Scientist: The target is a response regulatory domain-containing protein: MVPQRVIIVEDEYLVALDVEAVLQSMGVETVVIATTLAQAKQAVEDNGADCVLLDVSLSDGKSYDFARRLGSQGIPFGFVSGYGDTTGFPDDLVEAPLLGKPFGENDVIDFVLDLVSAREKAVKE

The starting nanobody, numbered sequentially along its chain, is: QLQLVESGGGLVQAGGSMRLSCAASRNIDIFSPGWHRQAPGKQRELVAKIFARTTNYADSVKGRFTISRDNTKNTVYLQMNSLKVEDTAVYYCAAYNLFTGESYWGQGTQVTVSS

The predicted pose of the binder on its target:
């Protein structure tokens, strides 16, 4: 099932636009780009999210605490990160889903669908 | 609750291959399974993890190890090829609950690579 509201948390604007275009092409109705953790927190507070794609480092800090909050709220999330970013992850997040660069459009689509599918299965159980 | 049981460890010569298996006591669809290892005197480290179609590997094993899963058998595998003495460790199967952040761990299986 295609998610209808996805938040991209990424401070590199061109990267966020590339991901947004992919999400729109797969039928996501609402895509929100948050370039800071503060914006991301506000976007979740405003209307929630079906899925969040999350860079590790933003201009206002590391996204680890935000990721923990998403987990506690049952909001599916995954990291989208560059080389070697799993080095230095906190122990409680090192196993979280991560899509590493480089990735193609289909990699993003599959990753998002898999995150949402896991959520649906958890609700049924 | 989720119980994980590893098998397949043992002694192998350098350059050899070995496959570890991890049997789960229930369906693991909402979990992200992984393999970790701890060598003597070292901290436990992530070796490989799998989330649906997405896999991640430690640099030290990339190209030599392959993680896979068979959801119909609730089993996770680690295929280890071109083994080196430095791969000697206790290997642990783990499964990360995607929505609670809790991890479940097996008891570990010893892998010893002899020169």
């Amino acid at each position: 099932m295609v998610p209808q509201r996805v938040i991209i948390v990424e401070d590199e604007y061109l990267v966020a636009l590339d991901v947004e275009a992919v999400l729109q092409s797969m039928g996501v109705e609402t895509v929100v780009i948050a370039t800071t953790l503060a914006q991301a927190k506000q976007a979740v507070e405003d209307n929630g999210a079906d899925c969040v794609l999350l860079d590790v480092s933003l201009s206002d800090g590391k996204s680890y605490d935000f990721a923990r909050r998403l987990g506690s709220q049952g909001i599916p999330f995954g990291f989208v990160s560059g080389y070697g970013d799993t080095t230095g992850f906190p122990d409680d997040l090192v196993e979280a889903p991560l899509l590493g660069k480089p990735f193609g459009e289909n990699d993003v689509i599959d990753f998002v669908l898999d995150l949402v599918s896991a959520r649906e299965k958890a609700v049924k159980e | 609750q989720l119980q994980l049981v590893e098998s397949g460890g043992g002694l192998v010569q350098a350059g050899g291959s070995m496959r570890l298996s991890c049997a789960a006591s229930r369906n693991i669809d909402i979990f992200s399974p992984g393999w970790h290892r701890q060598a003597p005197g070292k901290q436990r480290e992530l070796v490989a993890k799998i989330f649906a179609r997405t896999t991640n590997y430690a640099d030290s094993v990339k190209g030599r190890f392959t993680i896979s899963r068979d959801n119909t058998k609730n089993t996770v595998y680690l295929q280890m090829n071109s083994l080196k003495v430095e791969d000697t460790a206790v290997y642990y199967c783990a499964a990360y609950n995607l929505f609670t952040g809790e991890s479940y761990w097996g008891q570990g299986t010893q892998v010893t690579v002899s020169s």

Colleague: All structures and outcomes here are computed, and none has been confirmed by experiment.

Scientist: True or false: F51Y with A94H makes the nanobody a weaker binder.

Colleague: True, predicted binding weakens. F51 in the binder's CDR2 nestles among target P97, F111, D114 and L115, while its A94 only grazes target E95. A hydroxyl may suit that largely oily patch poorly, but the variant has no reliable pose, and either swap could be responsible.

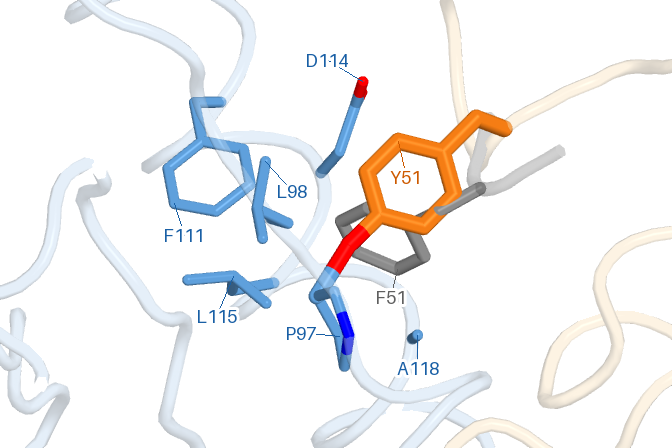
F51Y near target P97, F111 and L115, with the old side chain gray, the new one orange and target residues blue. Here and below, any dashes link polar atoms that lie close in one sampled model; the text counts only contacts that most of the models share.

Scientist: Does I30Y weaken the interaction?

Colleague: Yes, in the prediction. I30 in CDR1 rests against target K121, A122 and E125. The tyrosine variant cannot be placed with confidence, so its contacts offer no explanation.

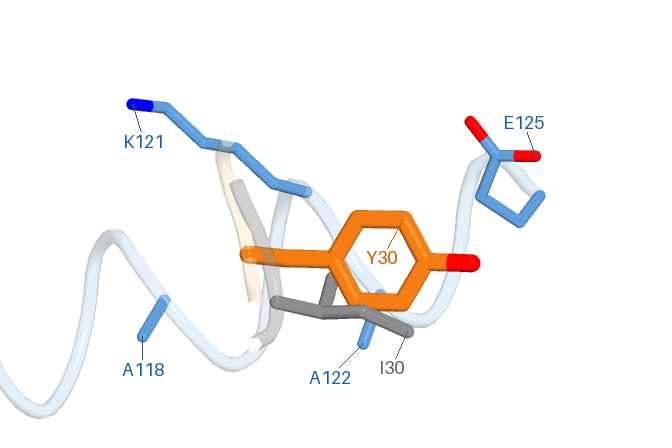
I30Y beside target A118, K121, A122 and E125.

Scientist: Tighter or looser binding after R53S with Y96W?

Colleague: Looser, as modelled. Binder R53 forms salt bridges with target D110 and D114, and Y96 in CDR3 lies against target E95 and A96. Serine removes a charge and tryptophan adds bulk, but no dependable pose shows which matters.

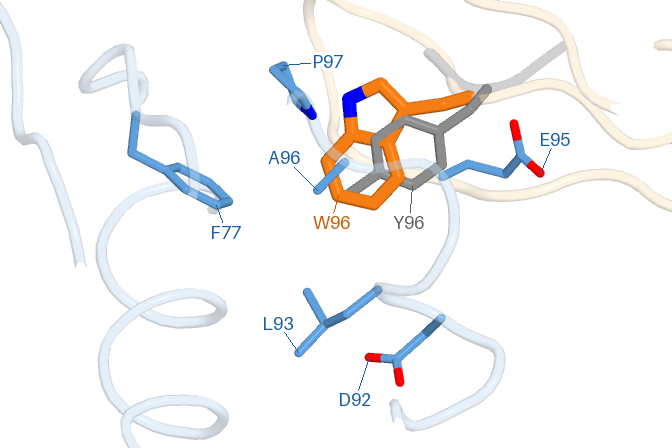
Y96W near target E95, A96 and P97.

Scientist: Could R26K boost affinity?

Colleague: No, predicted binding stays about level. R26 in CDR1 makes a salt bridge with target E125, whereas lysine finds no lasting partner. That bridge seems to contribute little. The incumbent keeps its arginine.

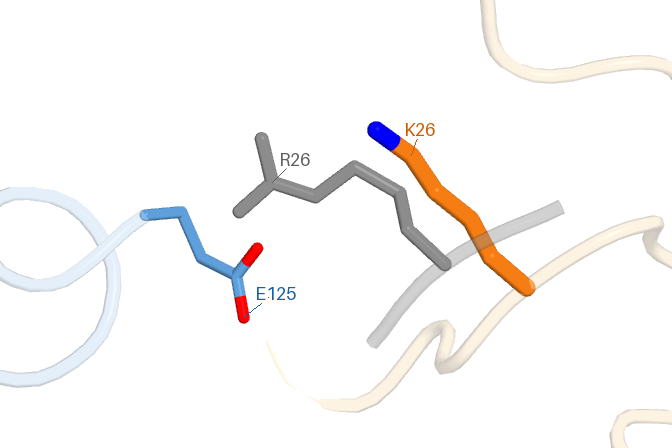
R26K beside target E125.

Scientist: Predict the consequence of S32R with F99S for target engagement.

Colleague: Weaker engagement is expected. Binder S32 just brushes target E95, while F99 in CDR3 covers A118, R119 and A122 on a target helix. The new pose is uncertain; losing the ring's nonpolar surface or accommodating a long arginine could each hurt.

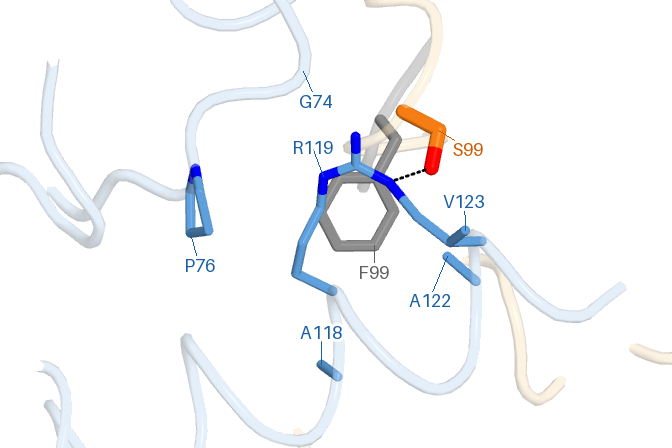
F99S near target A118, R119 and A122.

Scientist: True or false: K49Y makes this a weaker binder.

Colleague: True, by the prediction. K49 in CDR2 hydrogen-bonds to the backbone of target V94 and A96 and lies along E95. No convincing pose emerges with tyrosine, whose rigid ring and single hydroxyl probably cannot reproduce those bonds to the loop.

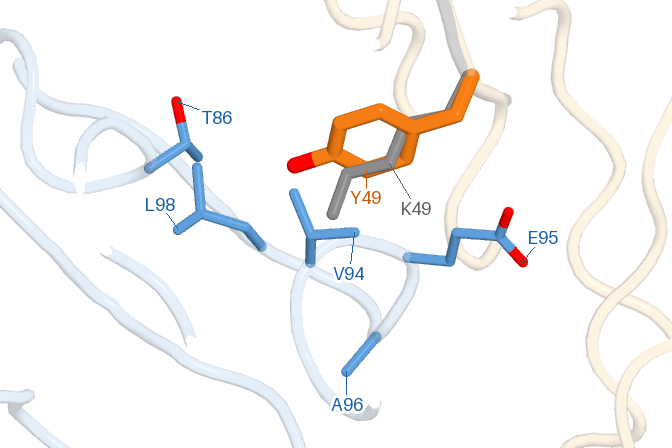
K49Y laid onto the earlier design's pose, by target V94, E95 and A96.

Scientist: Does D29Q with N56W weaken the interaction?

Colleague: Yes, the computed interaction weakens. Binder D29 hardly reaches target K121, but N56 in CDR2 touches target L98 and hydrogen-bonds to its backbone. Tryptophan may be too large for that role, though the pose is unresolved and neither swap is isolated.

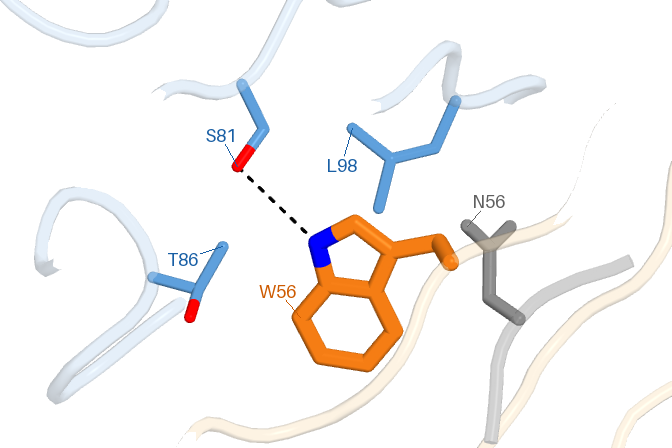
N56W near target S81, T86 and L98.

Scientist: Tighter or looser after R53S with L98N?

Colleague: Predicted to be looser, with no trustworthy pose. The binder gives up the arginine that pairs with target D110 and D114, and its own L98, which leans on target P97, turns polar. Either loss could matter.

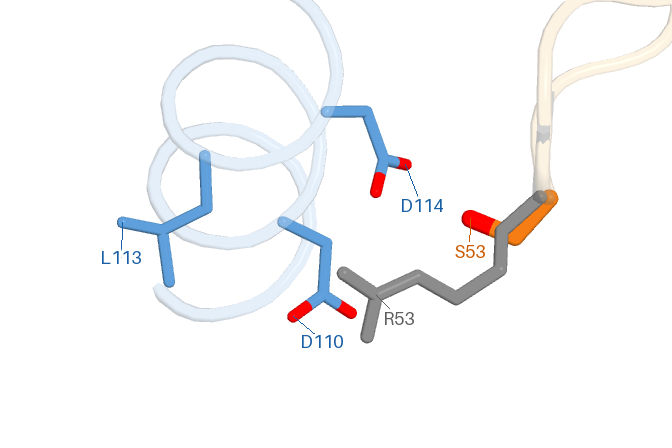
R53S beside target D110, L113 and D114.

Scientist: Could R53S with F99L boost affinity?

Colleague: No, it is expected to reduce binding. Serine again cannot form salt bridges with the target's aspartates, and leucine offers target A118, R119 and A122 a smaller side chain. The new contacts are too uncertain to read.

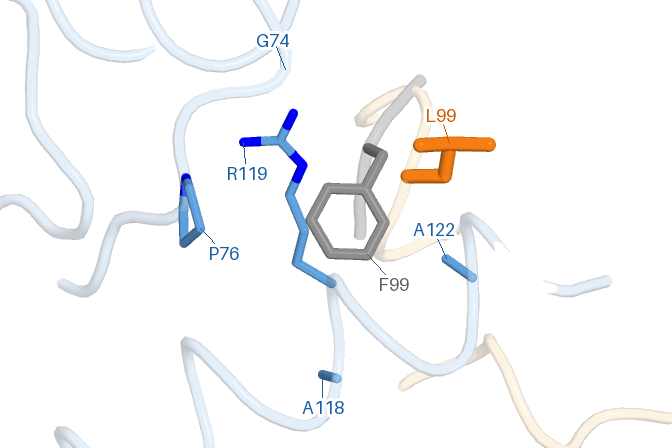
F99L near target A118, R119 and A122.

Scientist: Predict the consequence of F99L alone.

Colleague: Stronger engagement is predicted, and this becomes the incumbent. Leucine keeps target R119 and A122 while letting go of A118, which does not explain the gain. It does point to R53S as the liability in the previous step.

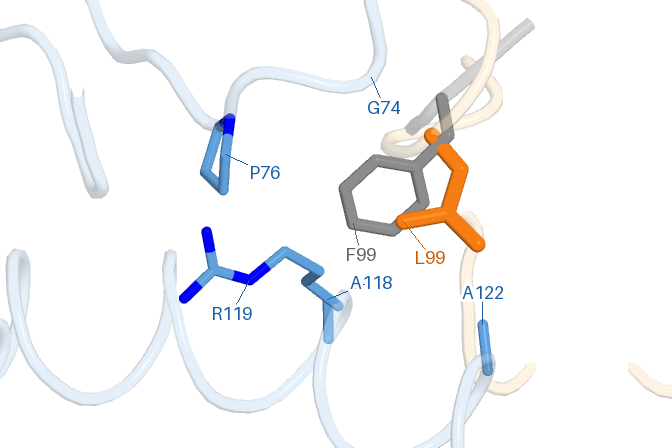
F99L with target G74, P76, A118, R119 and A122.

Scientist: True or false: adding A52G weakens binding.

Colleague: False, modelled binding strengthens, and the swap is kept. A52 in CDR2 presses on target D114; glycine scarcely meets it, while binder T54 gains contact with target F111. Removing the methyl group may let the loop settle more comfortably against the helix.

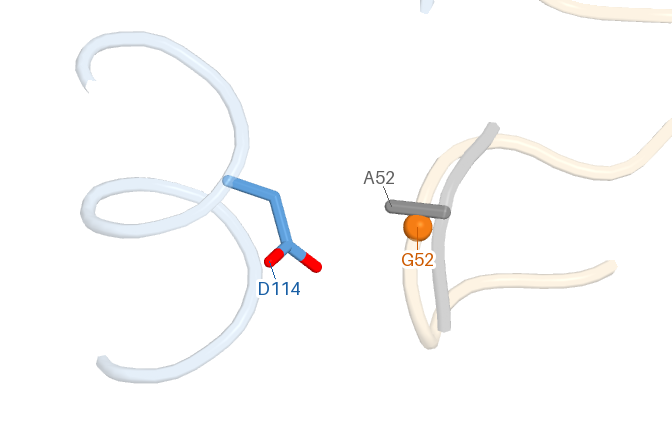
A52G beside target D114.

Scientist: Does I30R weaken the interaction?

Colleague: Yes, it is predicted to. In the incumbent, I30 sits against target A122, whereas arginine holds no stable contact, even with target E125 nearby. It seems to surrender nonpolar packing without gaining a salt bridge.

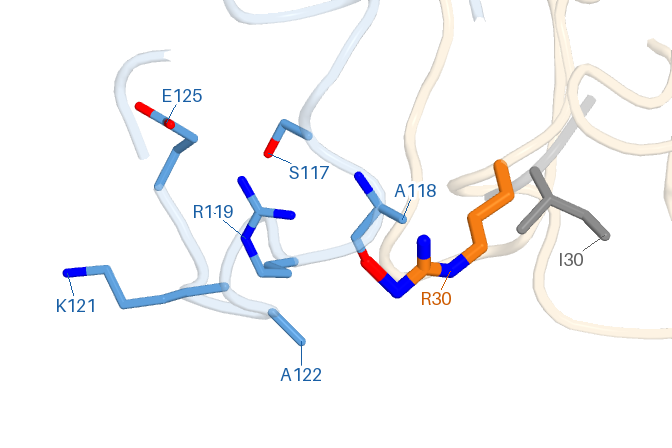
I30R near target K121, A122 and E125.

Scientist: Tighter or looser after P33V with L99F?

Colleague: Tighter in the prediction, so both carry forward. Binder L99 by now touches only target A122, while the restored phenylalanine spans G74, P76, A118, R119 and A122. Binder D29 gains a salt bridge with target K121, binder F51 trades target F111 for A118, and binder L98 loses target A118.

Neither proline nor valine at binder position 33 has a steady target contact. Since leucine fares better earlier, valine may reshape the loops in a way that suits the ring, but this step cannot divide the credit.

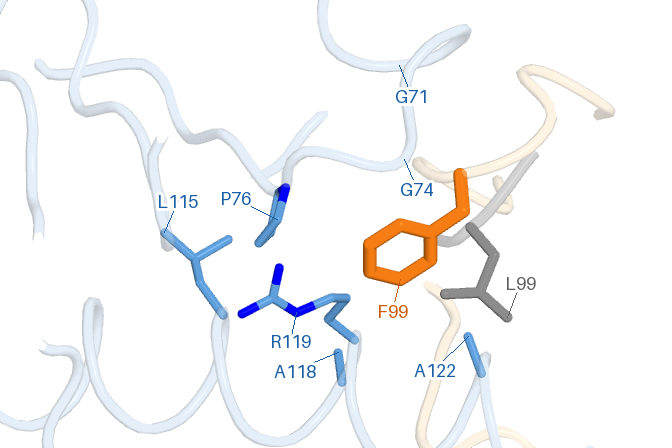
L99F among target G74, P76, A118, R119 and A122.

Scientist: Could R53S by itself boost affinity?

Colleague: No, computed binding falls. The binder's backbone hydrogen bond to target D114 survives, but the packing against D110 and both salt bridges disappear. This acidic stretch of helix appears to need the long, positive side chain.

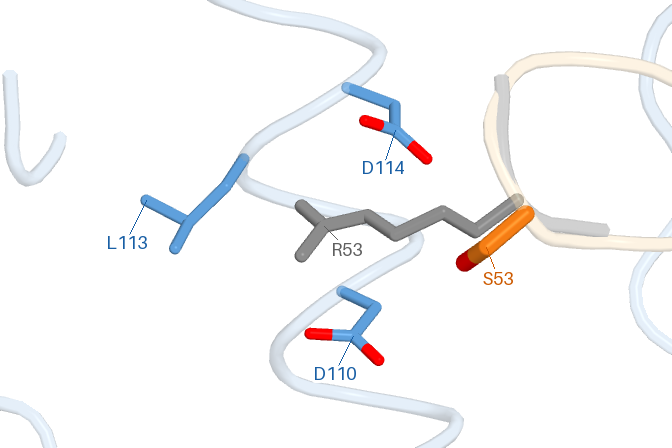
R53S with target D110, L113 and D114.

Scientist: Predict the consequence of F51L with A94H.

Colleague: Far weaker engagement is expected, with no credible pose. The incumbent's F51 contacts target P97, D114, L115 and A118, a space leucine may underfill. The binder's new histidine, replacing an alanine that skims target E95, could also contribute.

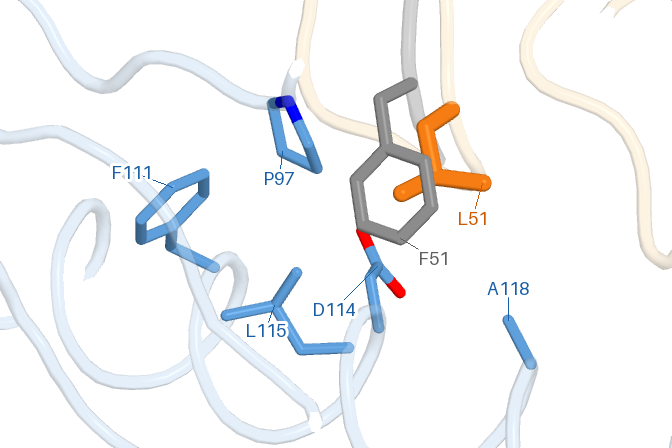
F51L among target P97, D114, L115 and A118.

Scientist: True or false: F51I alone makes a weaker binder.

Colleague: True, predicted binding is far weaker, and the variant has no clear placement. Isoleucine is hydrophobic too, so oiliness alone seems insufficient. The patch around target P97 and L115 probably needs the reach and flat shape of phenylalanine.

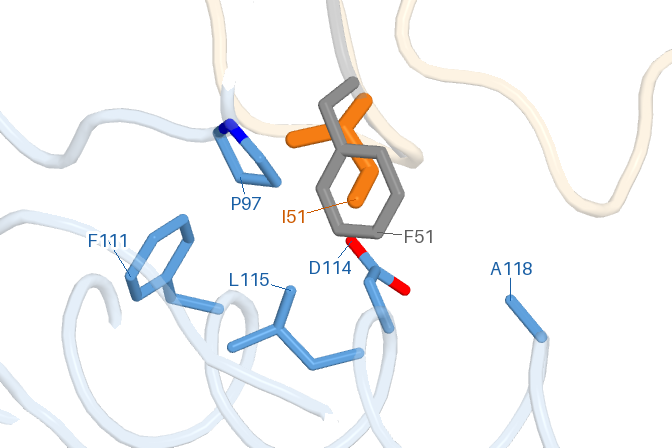
F51I among target P97, F111, D114 and L115.

Scientist: Does F51L with T54K weaken the interaction?

Colleague: Yes, the modelled interaction weakens greatly. The ring goes again, and binder T54, which lies against target L99 and F111, becomes a long, charged residue. Both swaps plausibly suit these hydrophobic surfaces badly, but their effects are not separated and the pose is unreliable.

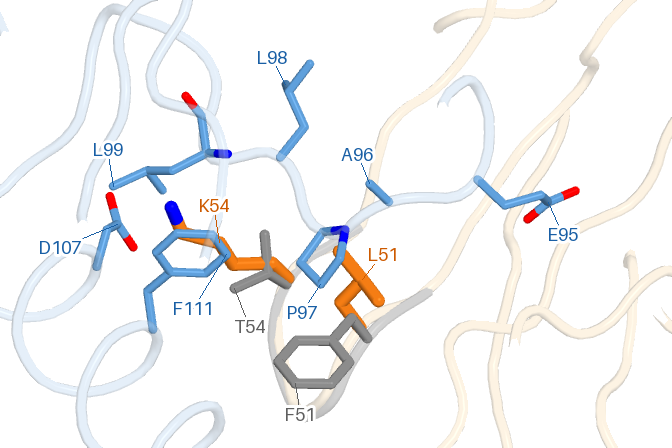
F51L and T54K laid onto the earlier design's pose, near target P97, L99 and F111.

Scientist: Tighter or looser after N27D with I30Y?

Colleague: Tighter, as computed, and both are kept. Binder Y30 retains isoleucine's contacts with target A118, K121 and A122, and adds packing and a hydrogen bond to E125. Binder residue 27 only grazes E125 before and after. Elsewhere, binder F51 regains target F111 and binder L98 picks up target F77.

I30Y alone fares worse on the starting design, so tyrosine's fit may depend on N27D, the intervening swaps, or both.

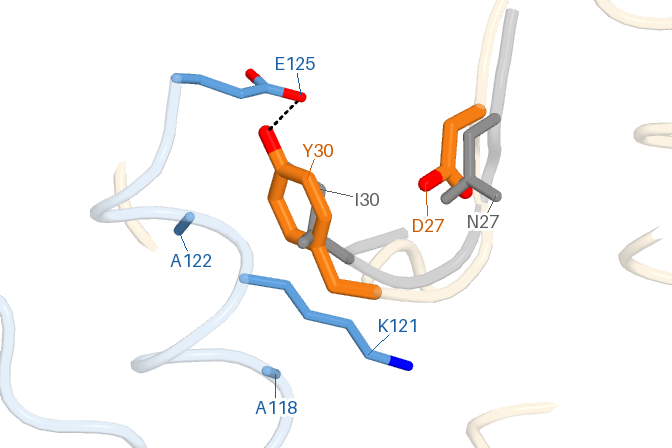
I30Y and N27D near target A118, K121, A122 and E125.

Scientist: Which design comes out best overall?

Colleague: The one carrying N27D, I30Y, P33V and A52G, which has a confidently modelled interface and is predicted to bind far better than the start: QLQLVESGGGLVQAGGSMRLSCAASRDIDYFSVGWHRQAPGKQRELVAKIFGRTTNYADSVKGRFTISRDNTKNTVYLQMNSLKVEDTAVYYCAAYNLFTGESYWGQGTQVTVSS

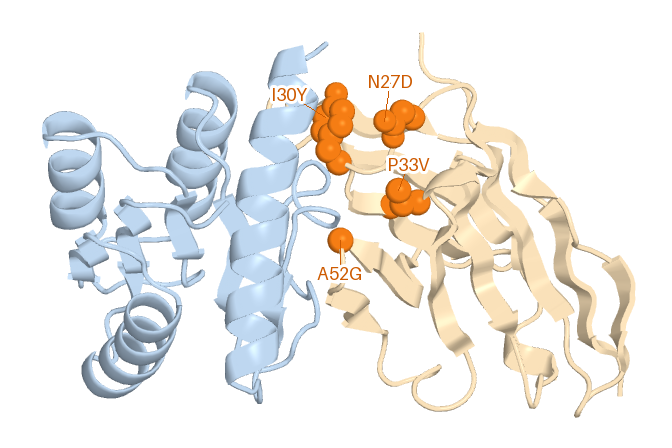
The whole final complex, with the target pale blue, the binder pale orange and side chains that differ from the start as orange spheres.

Scientist: What does this target want from a binder?

Colleague: Most clearly, the predictions favor phenylalanine at binder position 51, against target P97, F111 and L115, and arginine at 53, facing target D110 and D114, with glycine between them. They also favor binder K49 bonding to the backbone around target E95. The best design surrounds that glutamate with hydrogen bonds from its S32, H36 and S103 and packing from its Y96, while its N56 bonds to the backbone of target L98, though none of these is tested alone.

Along the target helix from A118 to A122, they favor a sizeable hydrophobic residue at binder position 99 and, in the final setting with D27 and V33, tyrosine at 30. They argue against replacing the binder's F51 with an aliphatic residue, stripping the charge from R53, or putting tyrosine at 49 or arginine at 30. The preferred side chains at 30 and 99 appear to depend on the rest of the binder, so those choices deserve another look whenever the loops change.